Engineer: The target is a macro domain-containing protein: MFIYKTGNILRSKAEYIFNAVNTVGVMGKGLALQIKQKYPDCLKDYEKACRDKRLKPGSVLVTYLVKEKINIVQFPTKAHWRDPSKYEYIEEGLKSFVIFLKNHNIQNVTIAIPKLGCGNGKLEWKQVLALIKQYLSEFDTIVFEIYGEDV

The starting design is an 87-residue minibinder: MLEIVKLGRMAVSKEVAEALEELVEYGFAASISSYGEDGKTKYLLLQILKEGEDEVLKEATIPFDAGEKAYKKAAEFLNKALEEAKQ

Where do they meet?

Analyst: The binder's third strand pairs with the target backbone from V60 to V66. One flank offers the target's charged D45, K48, R54 and K56, the other its helix bearing I99, F100 and H104. All structures and binding effects here are computed predictions, not laboratory measurements. Each design modifies the parent, the best so far.

Engineer: What does A11→V + D54→E do? Binder A11 rests against target H104 and hydrogen-bonds to it through the backbone, while D54 grazes target K44.

Analyst: Predicted affinity falls. No reliable bound arrangement emerges, so contacts cannot show which swap is responsible.

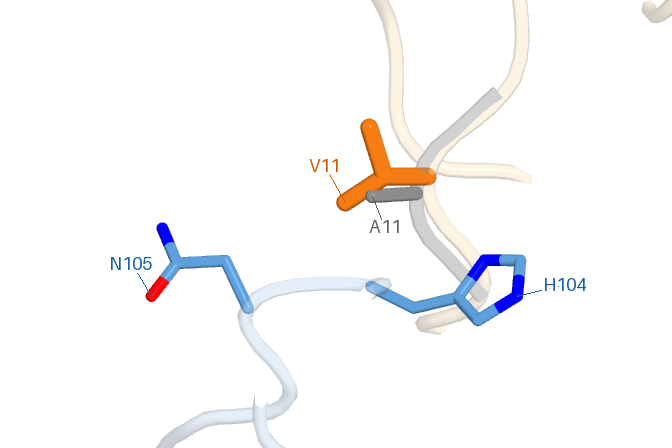
A11→V beside target H104 and N105, with the old side chain gray, the new orange and target residues blue. Here and below, any dashes link polar atoms that lie close in one sampled model; the text follows the consensus of the predictions, so the two can differ.

Engineer: And A30→I + K40→R? A30 pairs with and leans on target V66, and K40 brushes target I99 and N103.

Analyst: Predicted affinity is about level, so the parent stays. Both replacements make much the same contacts as before.

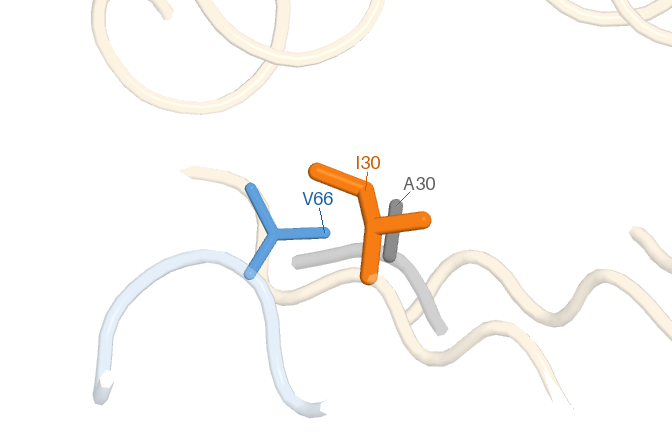
A30→I beside target V66.

Engineer: K6 hydrogen-bonds to the backbone of target N105. What about K6→T?

Analyst: Predicted affinity hardly moves, and the swap is dropped. Threonine makes no lasting contact, suggesting that bond contributes little.

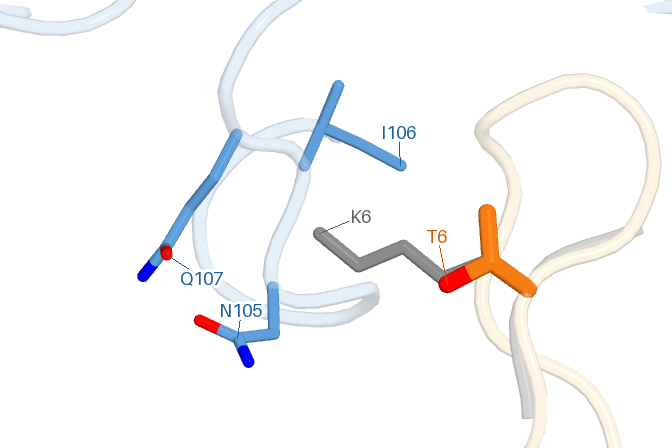
K6→T near target N105, I106 and Q107.

Engineer: How about A11→G, removing the methyl that lies against target H104?

Analyst: Predicted affinity holds steady, and alanine stays. Glycine keeps the backbone hydrogen bond, so the methyl seems dispensable.

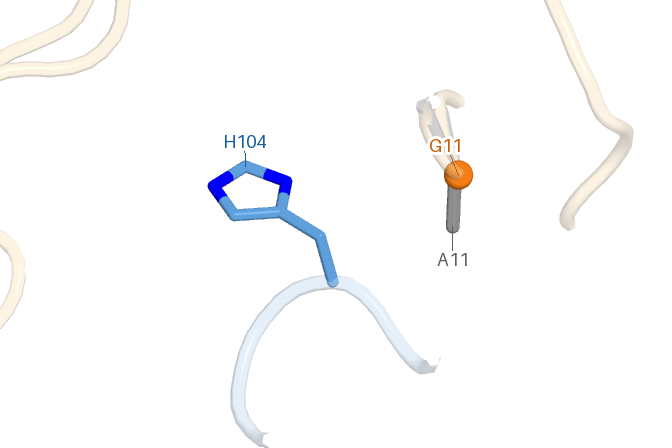
A11→G beside target H104.

Engineer: What of L20→F + Q47→A? L20 touches target V66, and Q47 lies against target K44 and D45.

Analyst: There is little change in predicted affinity, and neither is kept. F20 still meets V66, while A47 only grazes D45. A new hydrogen bond from binder S31 to D45 may offset the losses.

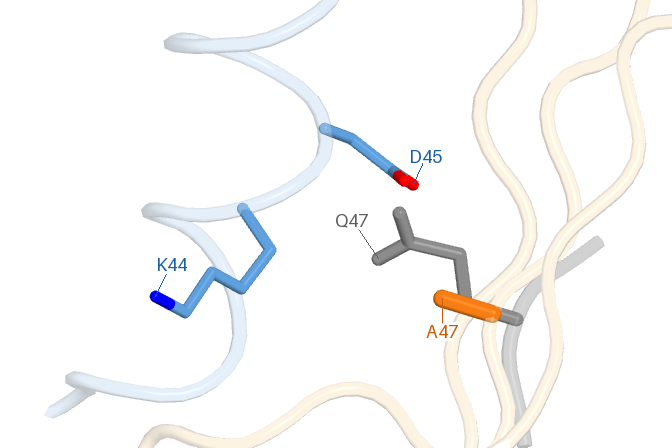
Q47→A near target K44 and D45.

Engineer: S33 hydrogen-bonds to target D45 and T63. How does S33→N fare?

Analyst: Predicted affinity decreases, and the binder's placement becomes uncertain. Asparagine is also polar, but may be too long for the space serine occupies.

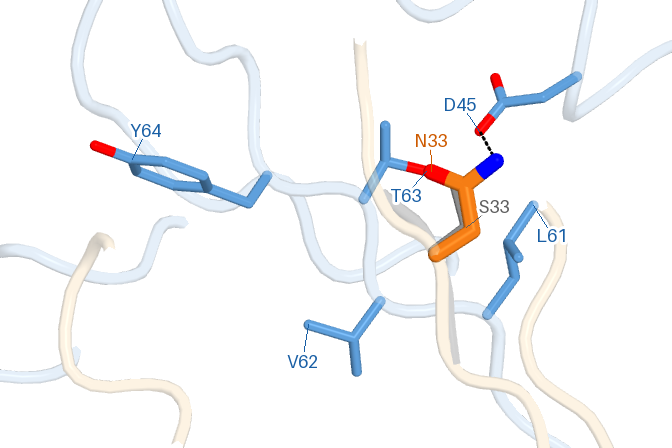
S33→N among target D45, L61 and T63.

Engineer: And E37→D + E59→Q? These glutamates form salt bridges with target K56 and K48, respectively.

Analyst: Predicted affinity rises sharply, making this the parent. Both bridges disappear: D37 skims the target loop around K56, and Q59 still rests on K48. Binder K6 gains a hydrogen bond to target H104's backbone, but the contacts do not readily explain so large a gain.

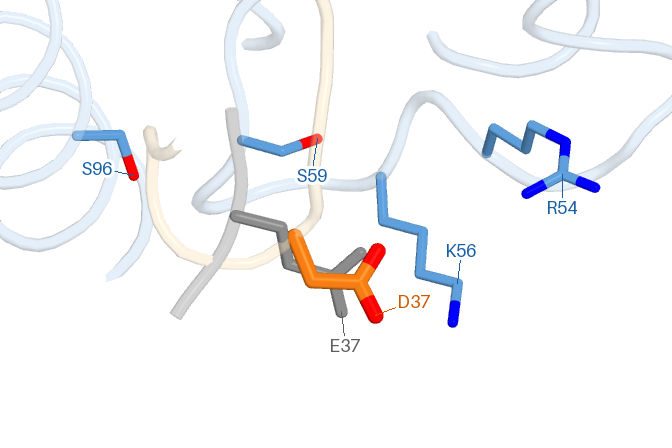
E37→D near target R54, K56, S59 and S96.

Engineer: What about S34→A + D37→E? S34 pairs with target V62's backbone, and D37 lightly touches that loop.

Analyst: Predicted affinity falls steeply, with no dependable model of the complex. Losing the hydroxyl, restoring the longer acid, or both could be responsible.

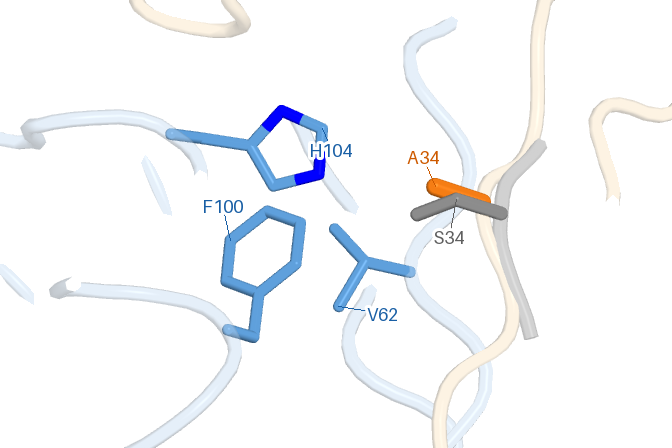
S34→A near target V62, F100 and H104.

Engineer: How does A30→F + S33→F do? A30 pairs with target V66, and S33 bonds to target D45 and T63.

Analyst: There is a large decrease in predicted affinity, and the binder cannot be placed reliably. As with asparagine, position 33 may lack room, though F30 could contribute.

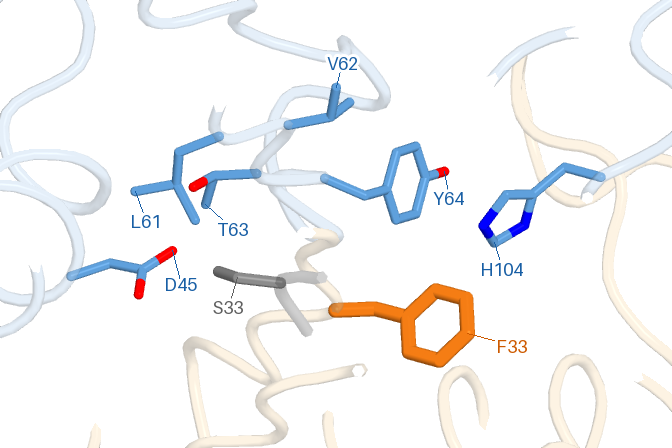
S33→F among target D45, L61, T63 and Y64.

Engineer: And G8→E + Q47→L? G8's backbone bonds to target N71, while Q47 touches target K44 and bonds to D45's backbone.

Analyst: Predicted affinity falls a long way, leaving no trustworthy arrangement to inspect. The binder loop may need glycine's flexibility, or leucine may miss glutamine's hydrogen bond.

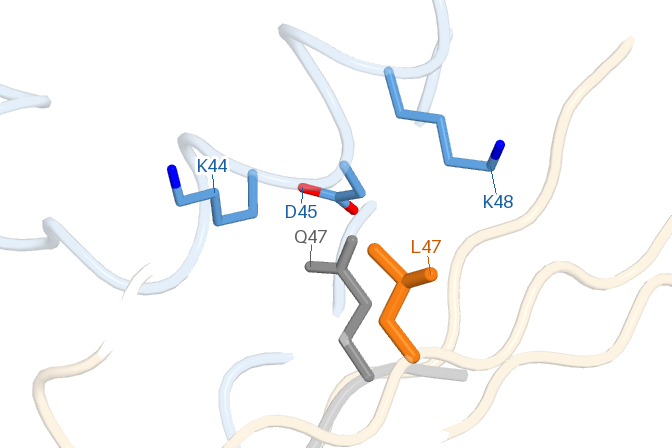
Q47→L near target K44, D45 and K48.

Engineer: I32 pairs with and nestles against target Y64, and L45 contacts target D45 and K48. What follows from I32→L + L45→K?

Analyst: Predicted affinity decreases sharply. L32 keeps the backbone pairing but loses the packing, and binder K6 and A11 lose their bonds to target H104. These losses may outweigh K45's new salt bridge with target D45.

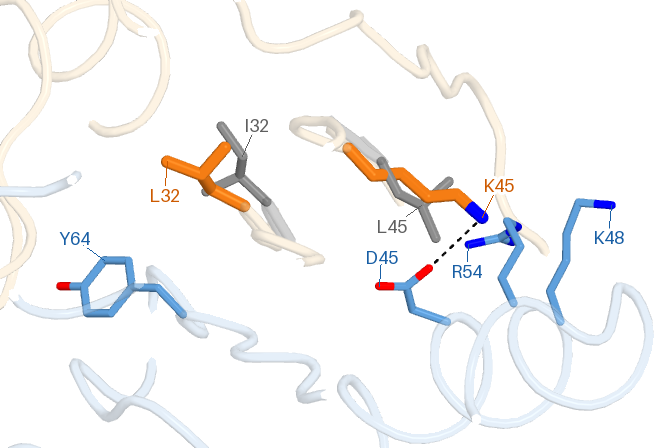
I32→L + L45→K with target D45, K48, R54 and Y64.

Engineer: What about L20→F + E51→Q? L20 meets target V66, and E51 forms a salt bridge with target K67.

Analyst: Predicted affinity falls. Both still touch their partners, but the bridge is gone, as are binder R9's contacts with target Y16. Since F20 appears in an earlier neutral design, the lost charge is the likelier cause.

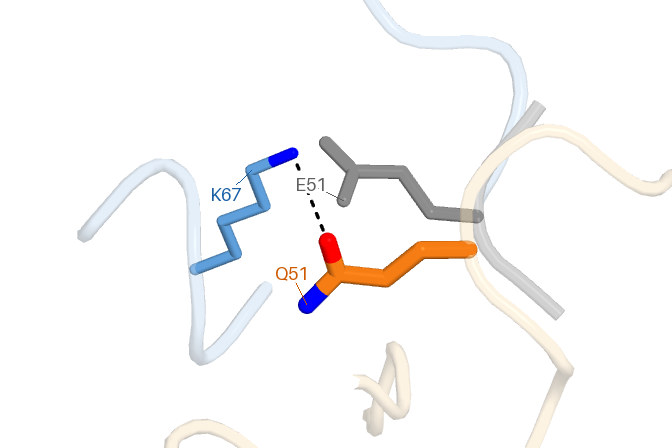
E51→Q beside target K67.

Engineer: T41 only brushes target N103 and H104. What does T41→I do?

Analyst: Predicted affinity increases, and this design becomes the parent. Isoleucine settles against target I99, F100 and N103. A larger, nonpolar side chain probably covers this mostly hydrophobic patch better.

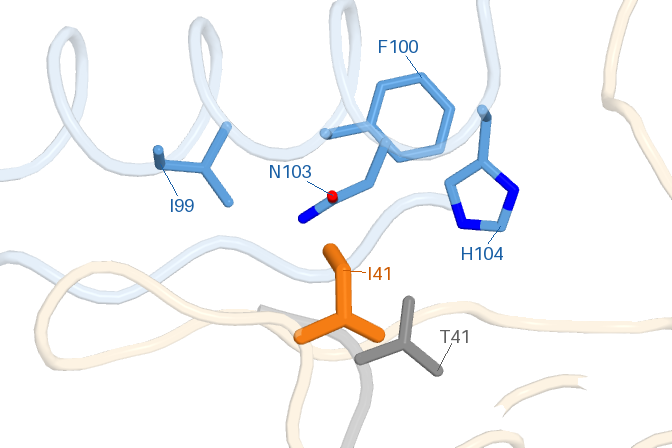
T41→I with target I99, F100, N103 and H104.

Engineer: And I32→V + S34→V? I32 lies on target Y64, while S34 touches target F100 and hydrogen-bonds to H104.

Analyst: Predicted affinity falls heavily. Both valines preserve strand pairing and packing, but position 34 loses its bond to H104, and binder M10 and A11 lose contacts there too. Branching at 34 may disturb that corner, though neither swap is isolated.

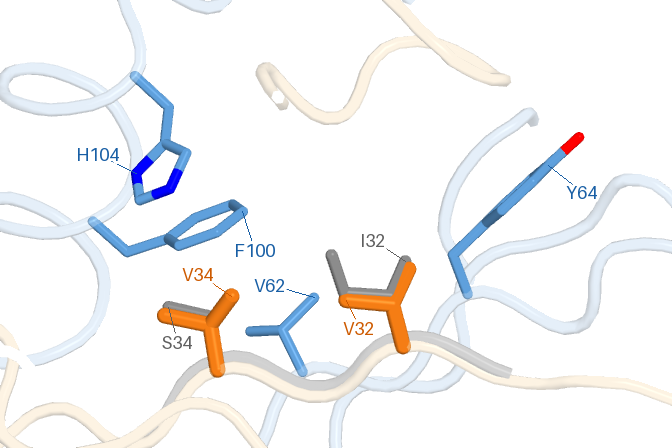
I32→V + S34→V with target V62, Y64, F100 and H104.

Engineer: How about R9→M + Y35→Q? R9 touches target V109 and bonds to N108's backbone. Y35 bonds to target R54's backbone and lies across R54, L55 and S59.

Analyst: Predicted affinity rises, and both swaps carry forward. M9 keeps the V109 contact. Q35 bonds to both the backbone and side chain of R54 and reaches target L61, while binder D37 and D38 engage target S59 and K56. That richer polar network plausibly helps, though M9 may share the credit.

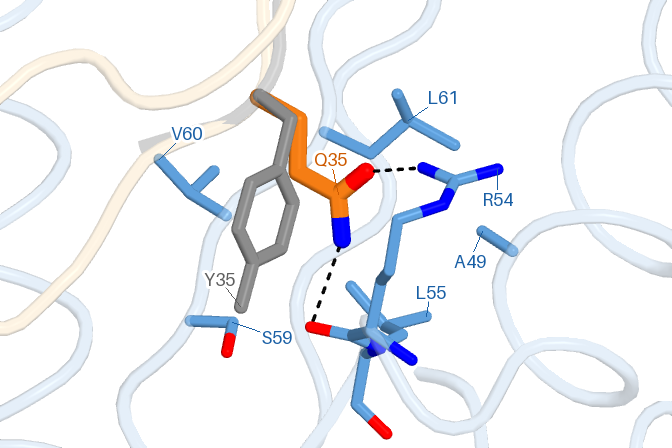
Y35→Q among target R54, L55, S59 and L61.

Engineer: What of A29→E + Q59→D? A29 grazes target D41, and Q59 rests on target K48.

Analyst: Predicted affinity increases, giving a new parent. The contacts do not explain it: E29 sits near the like charges of target D41 and E68, and D59 scarcely reaches K48.

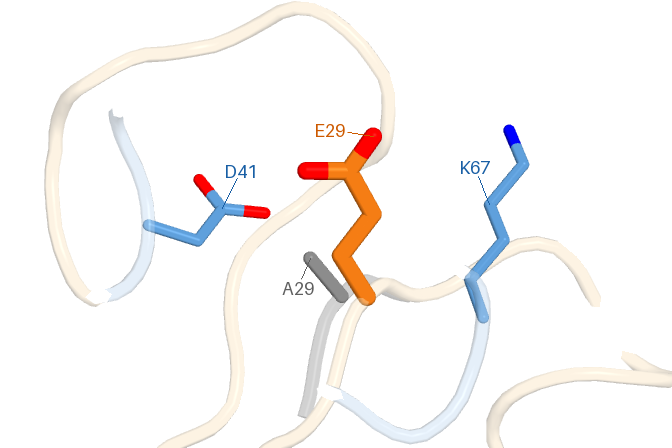
A29→E near target D41 and K67.

Engineer: And S34→V + Q35→Y? S34 pairs with target V62 and touches F100, while Q35 bonds to target R54.

Analyst: Predicted affinity decreases greatly. Y35 lacks the bond to R54's side chain. V34 meets target H104, and binder K6 and A11 lose their bonds to it. Valine again looks disruptive, but the returning tyrosine could also matter.

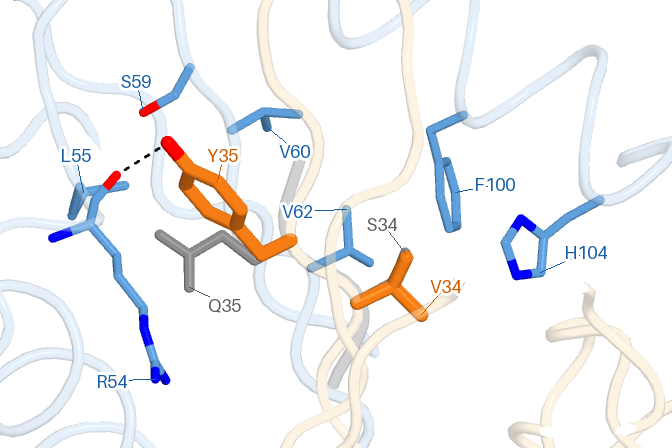
S34→V + Q35→Y with target R54, V62, F100 and H104.

Engineer: Which design is best overall?

Analyst: The one carrying R9→M + A29→E + Y35→Q + E37→D + T41→I + E59→D, with predicted affinity far above the start: MLEIVKLGMMAVSKEVAEALEELVEYGFEASISSQGDDGKIKYLLLQILKEGEDEVLKDATIPFDAGEKAYKKAAEFLNKALEEAKQ

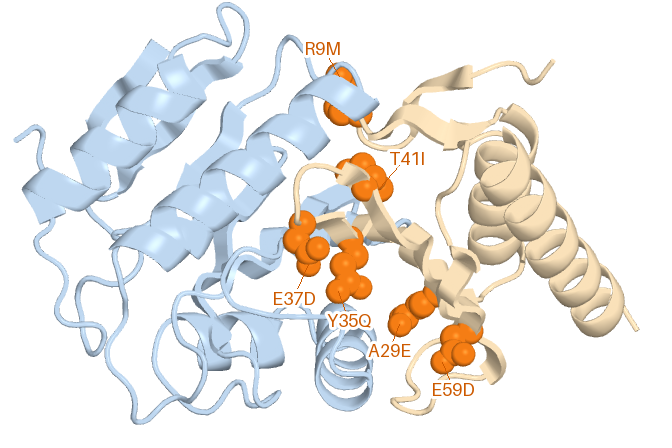
The final complex, with the target pale blue, the binder pale orange and side chains changed from the start as orange spheres.

Engineer: So what does this target want from a binder?

Analyst: The predictions favor a strand, binder positions 30 to 36, paired along target V60 to V66. It carries isoleucine at 32 against target Y64, small serines at 33 and 34, and glutamine at 35 for target R54. Hydrophobic isoleucine at binder 41, covering target I99 and F100, is the one gain traced to a single swap. Paired swaps more tentatively support aspartate at 37, an acid at 51 facing target K67, and glycine at 8.

They disfavor enlarging binder 33 and, less certainly, replacing serine 34 or disturbing the backbone bonds around target H104. Salt bridges alone are a poor guide, since predicted affinity can rise when they vanish and fall when one appears.